# Edits to a nanobody designed against UbiJ

The target was ubiquinone biosynthesis accessory factor UbiJ from Pseudomonadota.

Target sequence: MKTNPQPSRAVALMEITARAVLASREGVVGFADRVADIYLTTVPVDQQRVKFRPMVGDIQQISAAQKANRQTVDRLIKGEVLSFPIDLEDAWVLALPEPHQADALRMLSGRLGLLPAKARSPREAMESVADATRAYADFIARMAPIMADGVIDSRDQPYLKPALTELADLQAALASLQAQLTAALPGEGGKVIPMRGAA

Starting nanobody, numbered sequentially along the chain: QVQLAESGGGLVQPGGSLRLSCSASGGFFNFWRIGWYRQAPGKQRELVASIVSIPGDTTNYADSVKGRFTISRDNVEKRVYLEMNNLKPEDTAVYYCNARDFDGNYWGQGTQVTVSS

Predicted starting complex, target first:
Amino acid sequence: MKTNPQPSRAVALMEITARAVLASREGVVGFADRVADIYLTTVPVDQQRVKFRPMVGDIQQISAAQKANRQTVDRLIKGEVLSFPIDLEDAWVLALPEPHQADALRMLSGRLGLLPAKARSPREAMESVADATRAYADFIARMAPIMADGVIDSRDQPYLKPALTELADLQAALASLQAQLTAALPGEGGKVIPMRGAA
Amino acid sequence: QVQLAESGGGLVQPGGSLRLSCSASGGFFNFWRIGWYRQAPGKQRELVASIVSIPGDTTNYADSVKGRFTISRDNVEKRVYLEMNNLKPEDTAVYYCNARDFDGNYWGQGTQVTVSS
Repeated sequence: MKTNPQPSRAVALMEITARAVLASREGVVGFADRVADIYLTTVPVDQQRVKFRPMVGDIQQISAAQKANRQTVDRLIKGEVLSFPIDLEDAWVLALPEPHQADALRMLSGRLGLLPAKARSPREAMESVADATRAYADFIARMAPIMADGVIDSRDQPYLKPALTELADLQAALASLQAQLTAALPGEGGKVIPMRGAA
Repeated sequence: QVQLAESGGGLVQPGGSLRLSCSASGGFFNFWRIGWYRQAPGKQRELVASIVSIPGDTTNYADSVKGRFTISRDNVEKRVYLEMNNLKPEDTAVYYCNARDFDGNYWGQGTQVTVSS
């Protein structure tokens, strides 16, 4: 239980990052390389305000760039820079290994009053509707014994985890369907995103 | 121990095509970065192409191969490919598959590609 005010957005993200780094064998080296790779390839070059060095060329050139990029990331984690660059946040969060990426998404969304949901693997639209329908039915079946007394409380304890599992499945199915509908809108891509690896 | 295995190298004439394949024991889903490097005789190993594993995957290419080579990942077959088109003599090298997770950086044994008339 915390007795202090909730930390700022950047401090909370760095606390999660510190735990992720401690949990991995490559530590800050692996994390920094991933952050820099994502940032350099997803942010347009003319909009890049963080001065990561491109990790290209021979192994010696790549190693030198990685060393410089690691120092940049390490200073951010340690709070040695006055502000966290907002344009770096996407790459930073995507670079986190699980379960720390999920923790970061939950924290960031919760600060804005949102609940995070990640889409499952892409599917054709009809399969996504069927998945959502099945997930809804499974969730309702798990809720039946909980709803028997009209309240959700600790007396429902043997049923709570199964219901939460099905709820997570339903949330994932709906997020996948939403992504497919959004991708099909005219002027916002106008195409269905193909399923990767589908037979 | 993670083991990577390359295949698909060989001898090809200039302008030809090859597809290199890499497999990993246990598949590729735990690697945040997968790539192809090459080493010509007397030169240091250099990056050819890479995938960083995020939603939608992000690819990067050496300038010398951009537009001619394509890296891709097939999650069903548990393979990573390098499609090499319009091959040139300067593409002659040993090609290495590389994969990186949060615990280590792993290399294959290499496969020879020779572009010669």

All structures and binding outcomes described here were computed, and none was measured.

## Step 1. R33H and V52R

Binder Arg33 (CDR1) formed a salt bridge with target Asp37, against which binder Val52 (CDR2) also rested. With R33H and V52R, predicted engagement of the target waned sharply, and both edits were discarded. No reliable pose emerged. Histidine is shorter than arginine and mostly neutral, and Arg52 may have crowded the site, but the effects could not be separated.

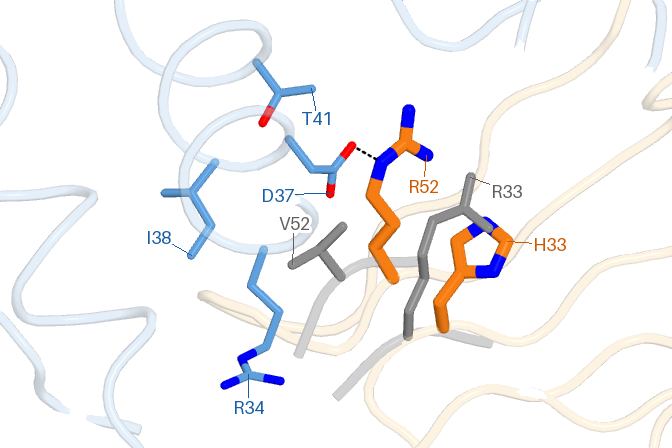
R33H and V52R near target Arg34, Asp37, Ile38 and Thr41, with old side chains gray, new ones orange and target residues blue. Dashes in these pictures mark polar contacts in a single prediction; the text follows the consensus of the predictions, so the two can differ.

## Step 2. W32A

Binder Trp32 (CDR1) lay against target Arg34. Under W32A, interaction was predicted to be strongly disfavoured, so tryptophan stayed. The variant could not be placed reliably, probably because a methyl group cannot replace the broad ring that covered the arginine.

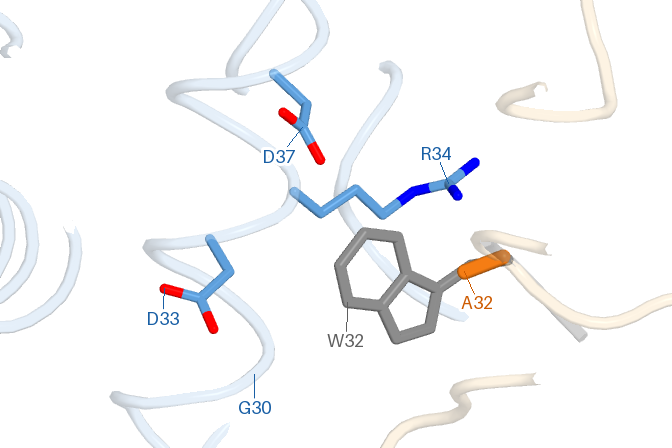
W32A, overlaid on the earlier pose, with target Gly30, Asp33, Arg34 and Asp37.

## Step 3. S53D and D101F

Binder Ser53 (CDR2) had no consistent target contact, and binder Asp101 (CDR3) only grazed target Glu26. S53D with D101F was a predicted regression from the best design so far and was dropped. The pose became uncertain, which the sparse original contacts did not explain.

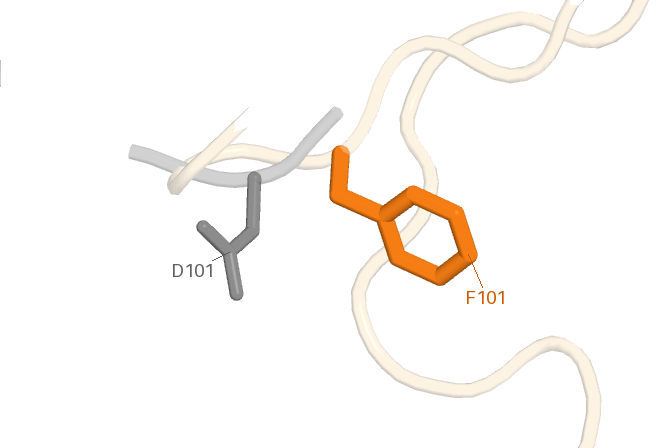
D101F, with no target residue close enough to be drawn.

## Step 4. I54V and D103Y

Binder Ile54 (CDR2) sat against target Ile38 and Leu94, while binder Asp103 (CDR3) brushed target Arg25 and Glu26. I54V with D103Y took predicted binding far below the best design so far, and the pair was rejected. No dependable pose remained to show whether the smaller hydrophobic group or the new ring was responsible.

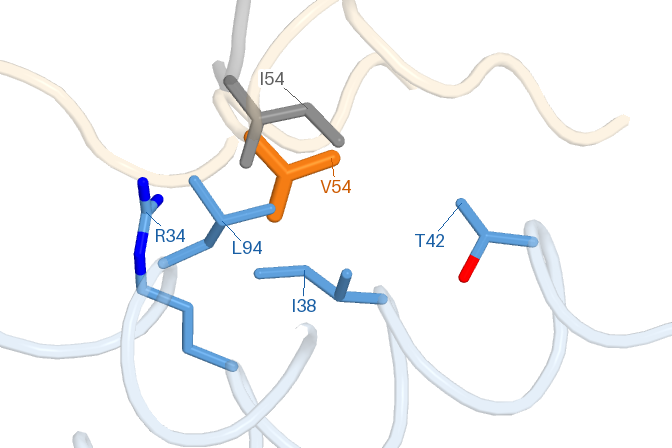
I54V, overlaid on the earlier pose, with target Arg34, Ile38, Thr42 and Leu94.

## Step 5. P55L and T58K

In the binder's CDR2, Pro55 skimmed target Leu94 and Thr58 rested on target Thr41. With P55L and T58K, predicted engagement intensified, and both were carried forward.

Leu55 settled against Leu94, whereas Lys58 only brushed Thr41. In the binder's framework, Leu47 gained contact with target Val56, and Gln44 lost its hydrogen bond to target Gln60. Replacing proline may have relaxed the loop and improved its hydrophobic fit, although neither edit was tested alone.

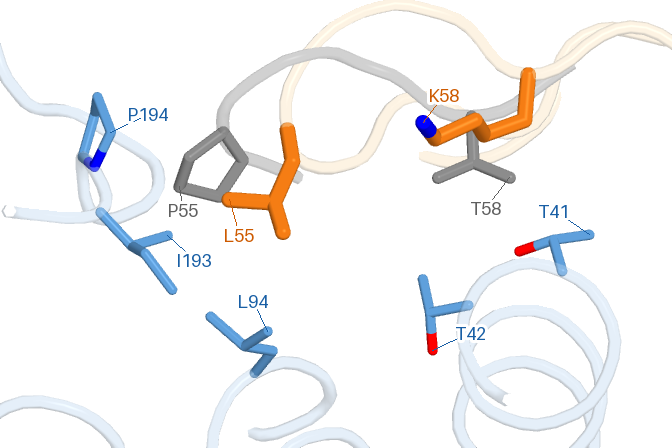
P55L and T58K with target Thr41, Thr42, Leu94, Ile193 and Pro194.

## Step 6. I54V

I54V, at the binder position facing target Ile38 and Leu94, was now made alone. Interaction was predicted to be favoured, and the edit was kept.

Val54 retained both partners, suggesting that a smaller branched side chain sufficed. Binder Gln44 regained its hydrogen bond to target Gln60, while a backbone hydrogen bond between binder Gly104 and target Glu26 disappeared. The result cast suspicion on D103Y in step 4, although the surrounding sequence had since changed.

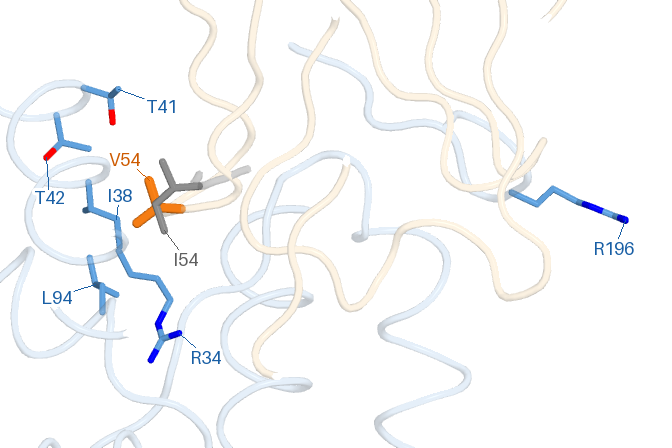
I54V with target Arg34, Ile38, Thr41, Thr42, Leu94 and Arg196.

## Step 7. L55Y and F102N

Binder Leu55 touched target Leu94, and binder Phe102 (CDR3) had lain against target Arg34 and Pro97 from the start. L55Y with F102N was a large predicted regression and was not retained. The complex had no trustworthy pose. Asparagine probably could not replace the aromatic surface, tyrosine may have been too bulky at 55, or both.

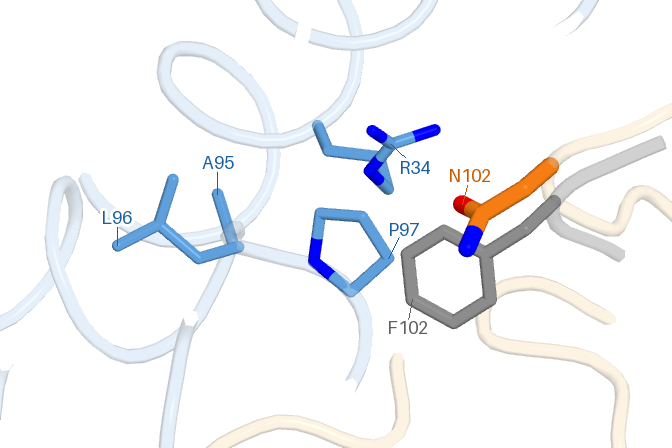
F102N, overlaid on the earlier pose, with target Arg34, Ala95, Leu96 and Pro97.

## Step 8. R33N and D103E

Binder Arg33 paired with target Asp37, and binder Asp103 lay at the margin of target Arg25 and Glu26. R33N with D103E sent predicted binding steeply down, and both were set aside. No clear pose was found. Neutral asparagine cannot form the salt bridge, a plausible cause, though the longer acid near Glu26 may have contributed.

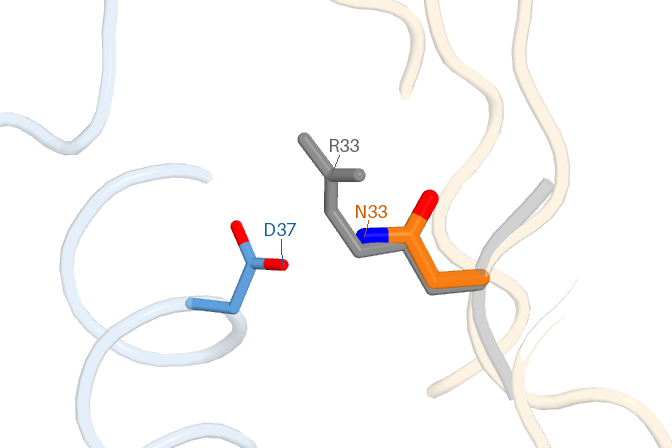
R33N, overlaid on the earlier pose, with target Asp37.

## Step 9. R100Q and G104P

In the binder's CDR3, Arg100 formed salt bridges with target Glu26 and Asp33, and Gly104 grazed Glu26. With R100Q and G104P, predicted engagement fell markedly, and neither was adopted. The binder's placement became unreliable. Glutamine removed the charge facing these acids, while proline may have distorted the loop.

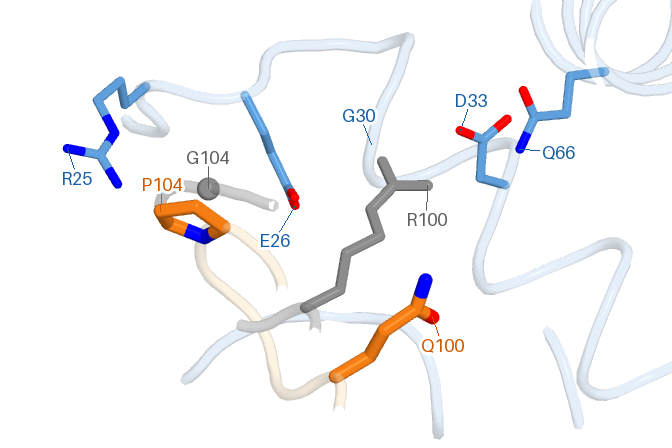
R100Q and G104P with target Arg25, Glu26, Gly30, Asp33 and Gln66.

## Step 10. R33Q and R100V

Binder Arg33 and Arg100 together bridged to target Asp37, Glu26 and Asp33. Under R33Q and R100V, interaction was predicted to be heavily disfavoured, so both arginines remained. No credible pose survived, consistent with leaving this acidic stretch without its positive partners.

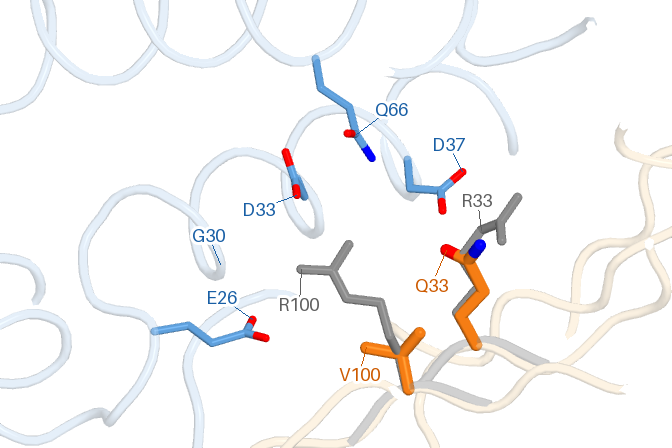
R33Q and R100V, overlaid on the earlier pose, with target Glu26, Gly30, Asp33, Asp37 and Gln66.

## Step 11. F29D and R33K

Binder Phe29 (CDR1) made no lasting target contact, while binder Arg33 paired with target Asp37. F29D with R33K was a predicted improvement on the best design so far, and both were carried forward.

Lys33 preserved the salt bridge and lay against Asp37, whereas Asp29 stayed off the interface. Binder Val52 and Lys58 gained contact with target Thr41, as did binder Phe102 with target Leu96. Set beside the histidine, asparagine and glutamine variants, this suggested that position 33 needed positive charge, though the gain could not be assigned to either edit.

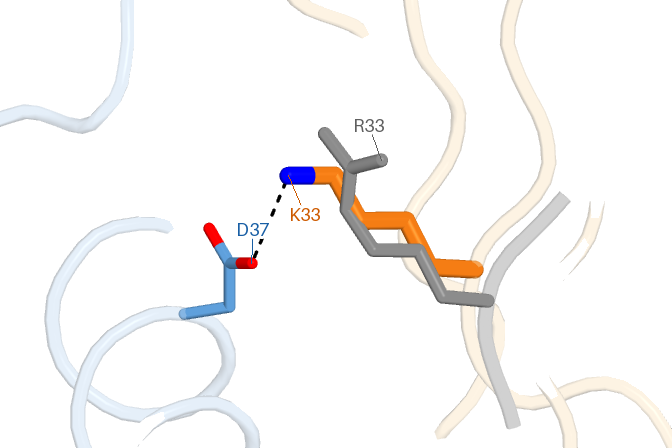
R33K with target Asp37.

## Step 12. V54T

Binder Val54 contacted target Ile38 and Leu94. V54T left predicted binding about level with the best design so far, and valine was retained. Thr54 kept Ile38 but lost Leu94. Its similar branched shape may have made up for its greater polarity.

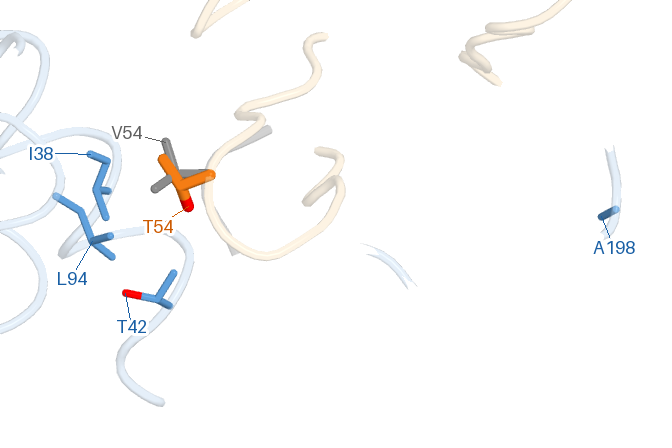
V54T with target Ile38, Thr42, Leu94 and Ala198.

## Step 13. F31Y and R100K

Binder Phe31 (CDR1) had no stable target contact, and binder Arg100 bridged target Glu26 and Asp33. With F31Y and R100K, predicted engagement waned, and the pair was dropped.

Tyr31 remained uninvolved, while Lys100 lost both salt bridges and merely brushed target Gln66. Binder Trp32, Val52 and Lys58 lost contact with target Asp33, Asp37 and Thr41, respectively. Charge alone seemed insufficient at 100, where arginine's longer reach and broad guanidinium group could span both acids, although F31Y may also have mattered.

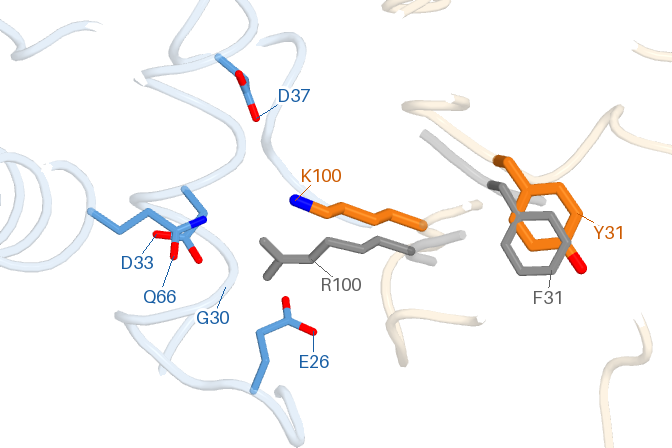
F31Y and R100K with target Glu26, Gly30, Asp33, Asp37 and Gln66.

## Step 14. D29S and L55V

Binder Asp29 had no regular target partner, and binder Leu55 by now touched target Thr42 and Leu94. Under D29S and L55V, interaction was predicted to be favoured, and both were kept.

Ser29 stayed clear of the target, Val55 retained only Thr42, and binder Gln44 again lost its hydrogen bond to target Gln60. These contacts did not explain the gain, but they suggested that position 55 did not need to reach Leu94.

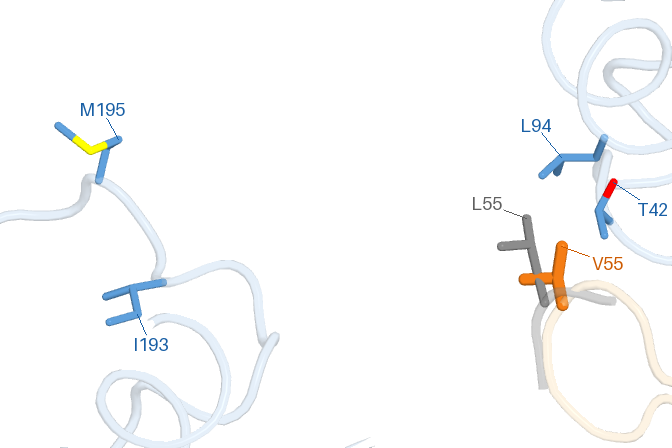
L55V with target Thr42, Leu94, Ile193 and Met195.

## Step 15. W32L and G104Y

Binder Trp32 covered target Asp33, Arg34 and Asp37, while binder Gly104 lightly touched target Glu26. W32L with G104Y was a large predicted regression and was rejected. No pose could be trusted. As with alanine, leucine probably failed to replace the flat ring, though tyrosine at 104 may also have strained CDR3.

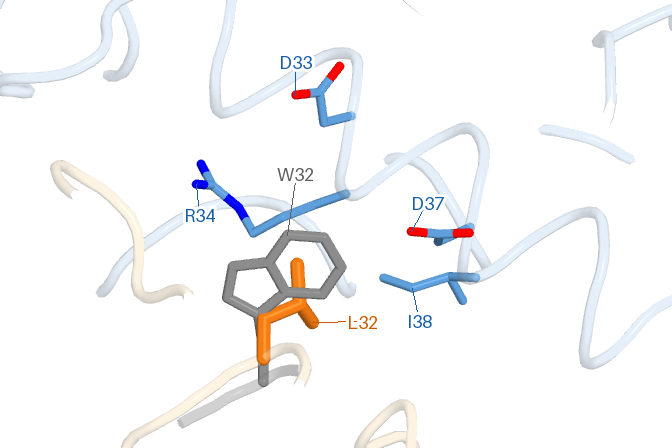
W32L, overlaid on the earlier pose, with target Asp33, Arg34, Asp37 and Ile38.

## Step 16. F102Y

Binder Phe102 rested against target Arg34, Leu96 and Pro97. F102Y left predicted binding essentially flat, so phenylalanine stayed. Tyr102 kept those contacts, reached target Ala95 and hydrogen-bonded to the backbone of target Leu94. The shared ring probably did the work, with the new bond perhaps offset by the cost of stripping water from the hydroxyl.

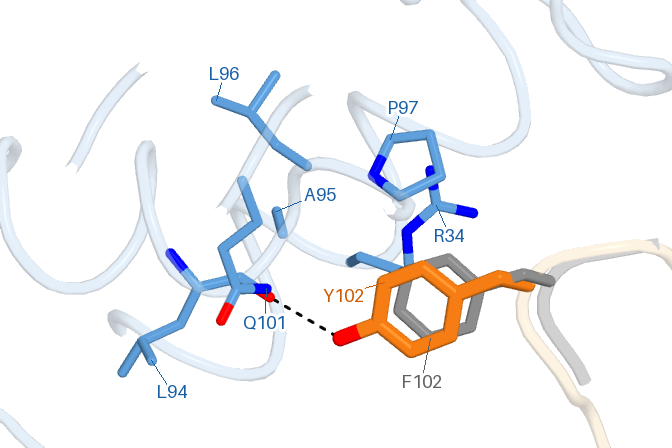
F102Y with target Arg34, Leu94, Ala95, Leu96, Pro97 and Gln101.

## The best design and what the predictions favour

The best design came from step 14 and carried F29S, R33K, I54V, P55V and T58K. It was predicted to bind far better than the start, with a confidently modelled interface.

Final sequence: QVQLAESGGGLVQPGGSLRLSCSASGGFSNFWKIGWYRQAPGKQRELVASIVSVVGDKTNYADSVKGRFTISRDNVEKRVYLEMNNLKPEDTAVYYCNARDFDGNYWGQGTQVTVSS

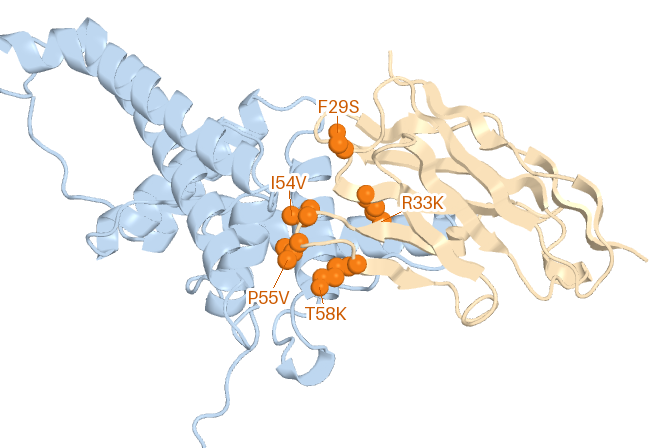
The whole final complex, with the target pale blue, the binder pale orange and side chains that differ from the start as orange spheres.

The predictions favoured positive charges facing the target's acids: arginine at binder position 100 for Glu26 and Asp33, and lysine or arginine at 33 for Asp37. Around target Arg34, they favoured aromatic rings, with tryptophan at binder position 32 and phenylalanine or tyrosine at 102. Compact branched side chains at binder positions 52, 54 and 55 suited the helical surface of target Asp37, Ile38, Thr41 and Thr42, with binder Lys58 also against Thr41. Binder framework residues Arg45 and Leu47 made backbone hydrogen bonds with target Ile59 and Gly57 in both the starting and final designs, whereas the hydrogen bond from binder Gln44 appeared dispensable.

The predictions argued most directly against shrinking binder Trp32. On the evidence of paired edits only, they also disfavoured neutralising position 33, replacing Arg100 even with lysine, removing the ring at 102, and altering CDR3 positions 101, 103 and 104 despite their slight contact with the target.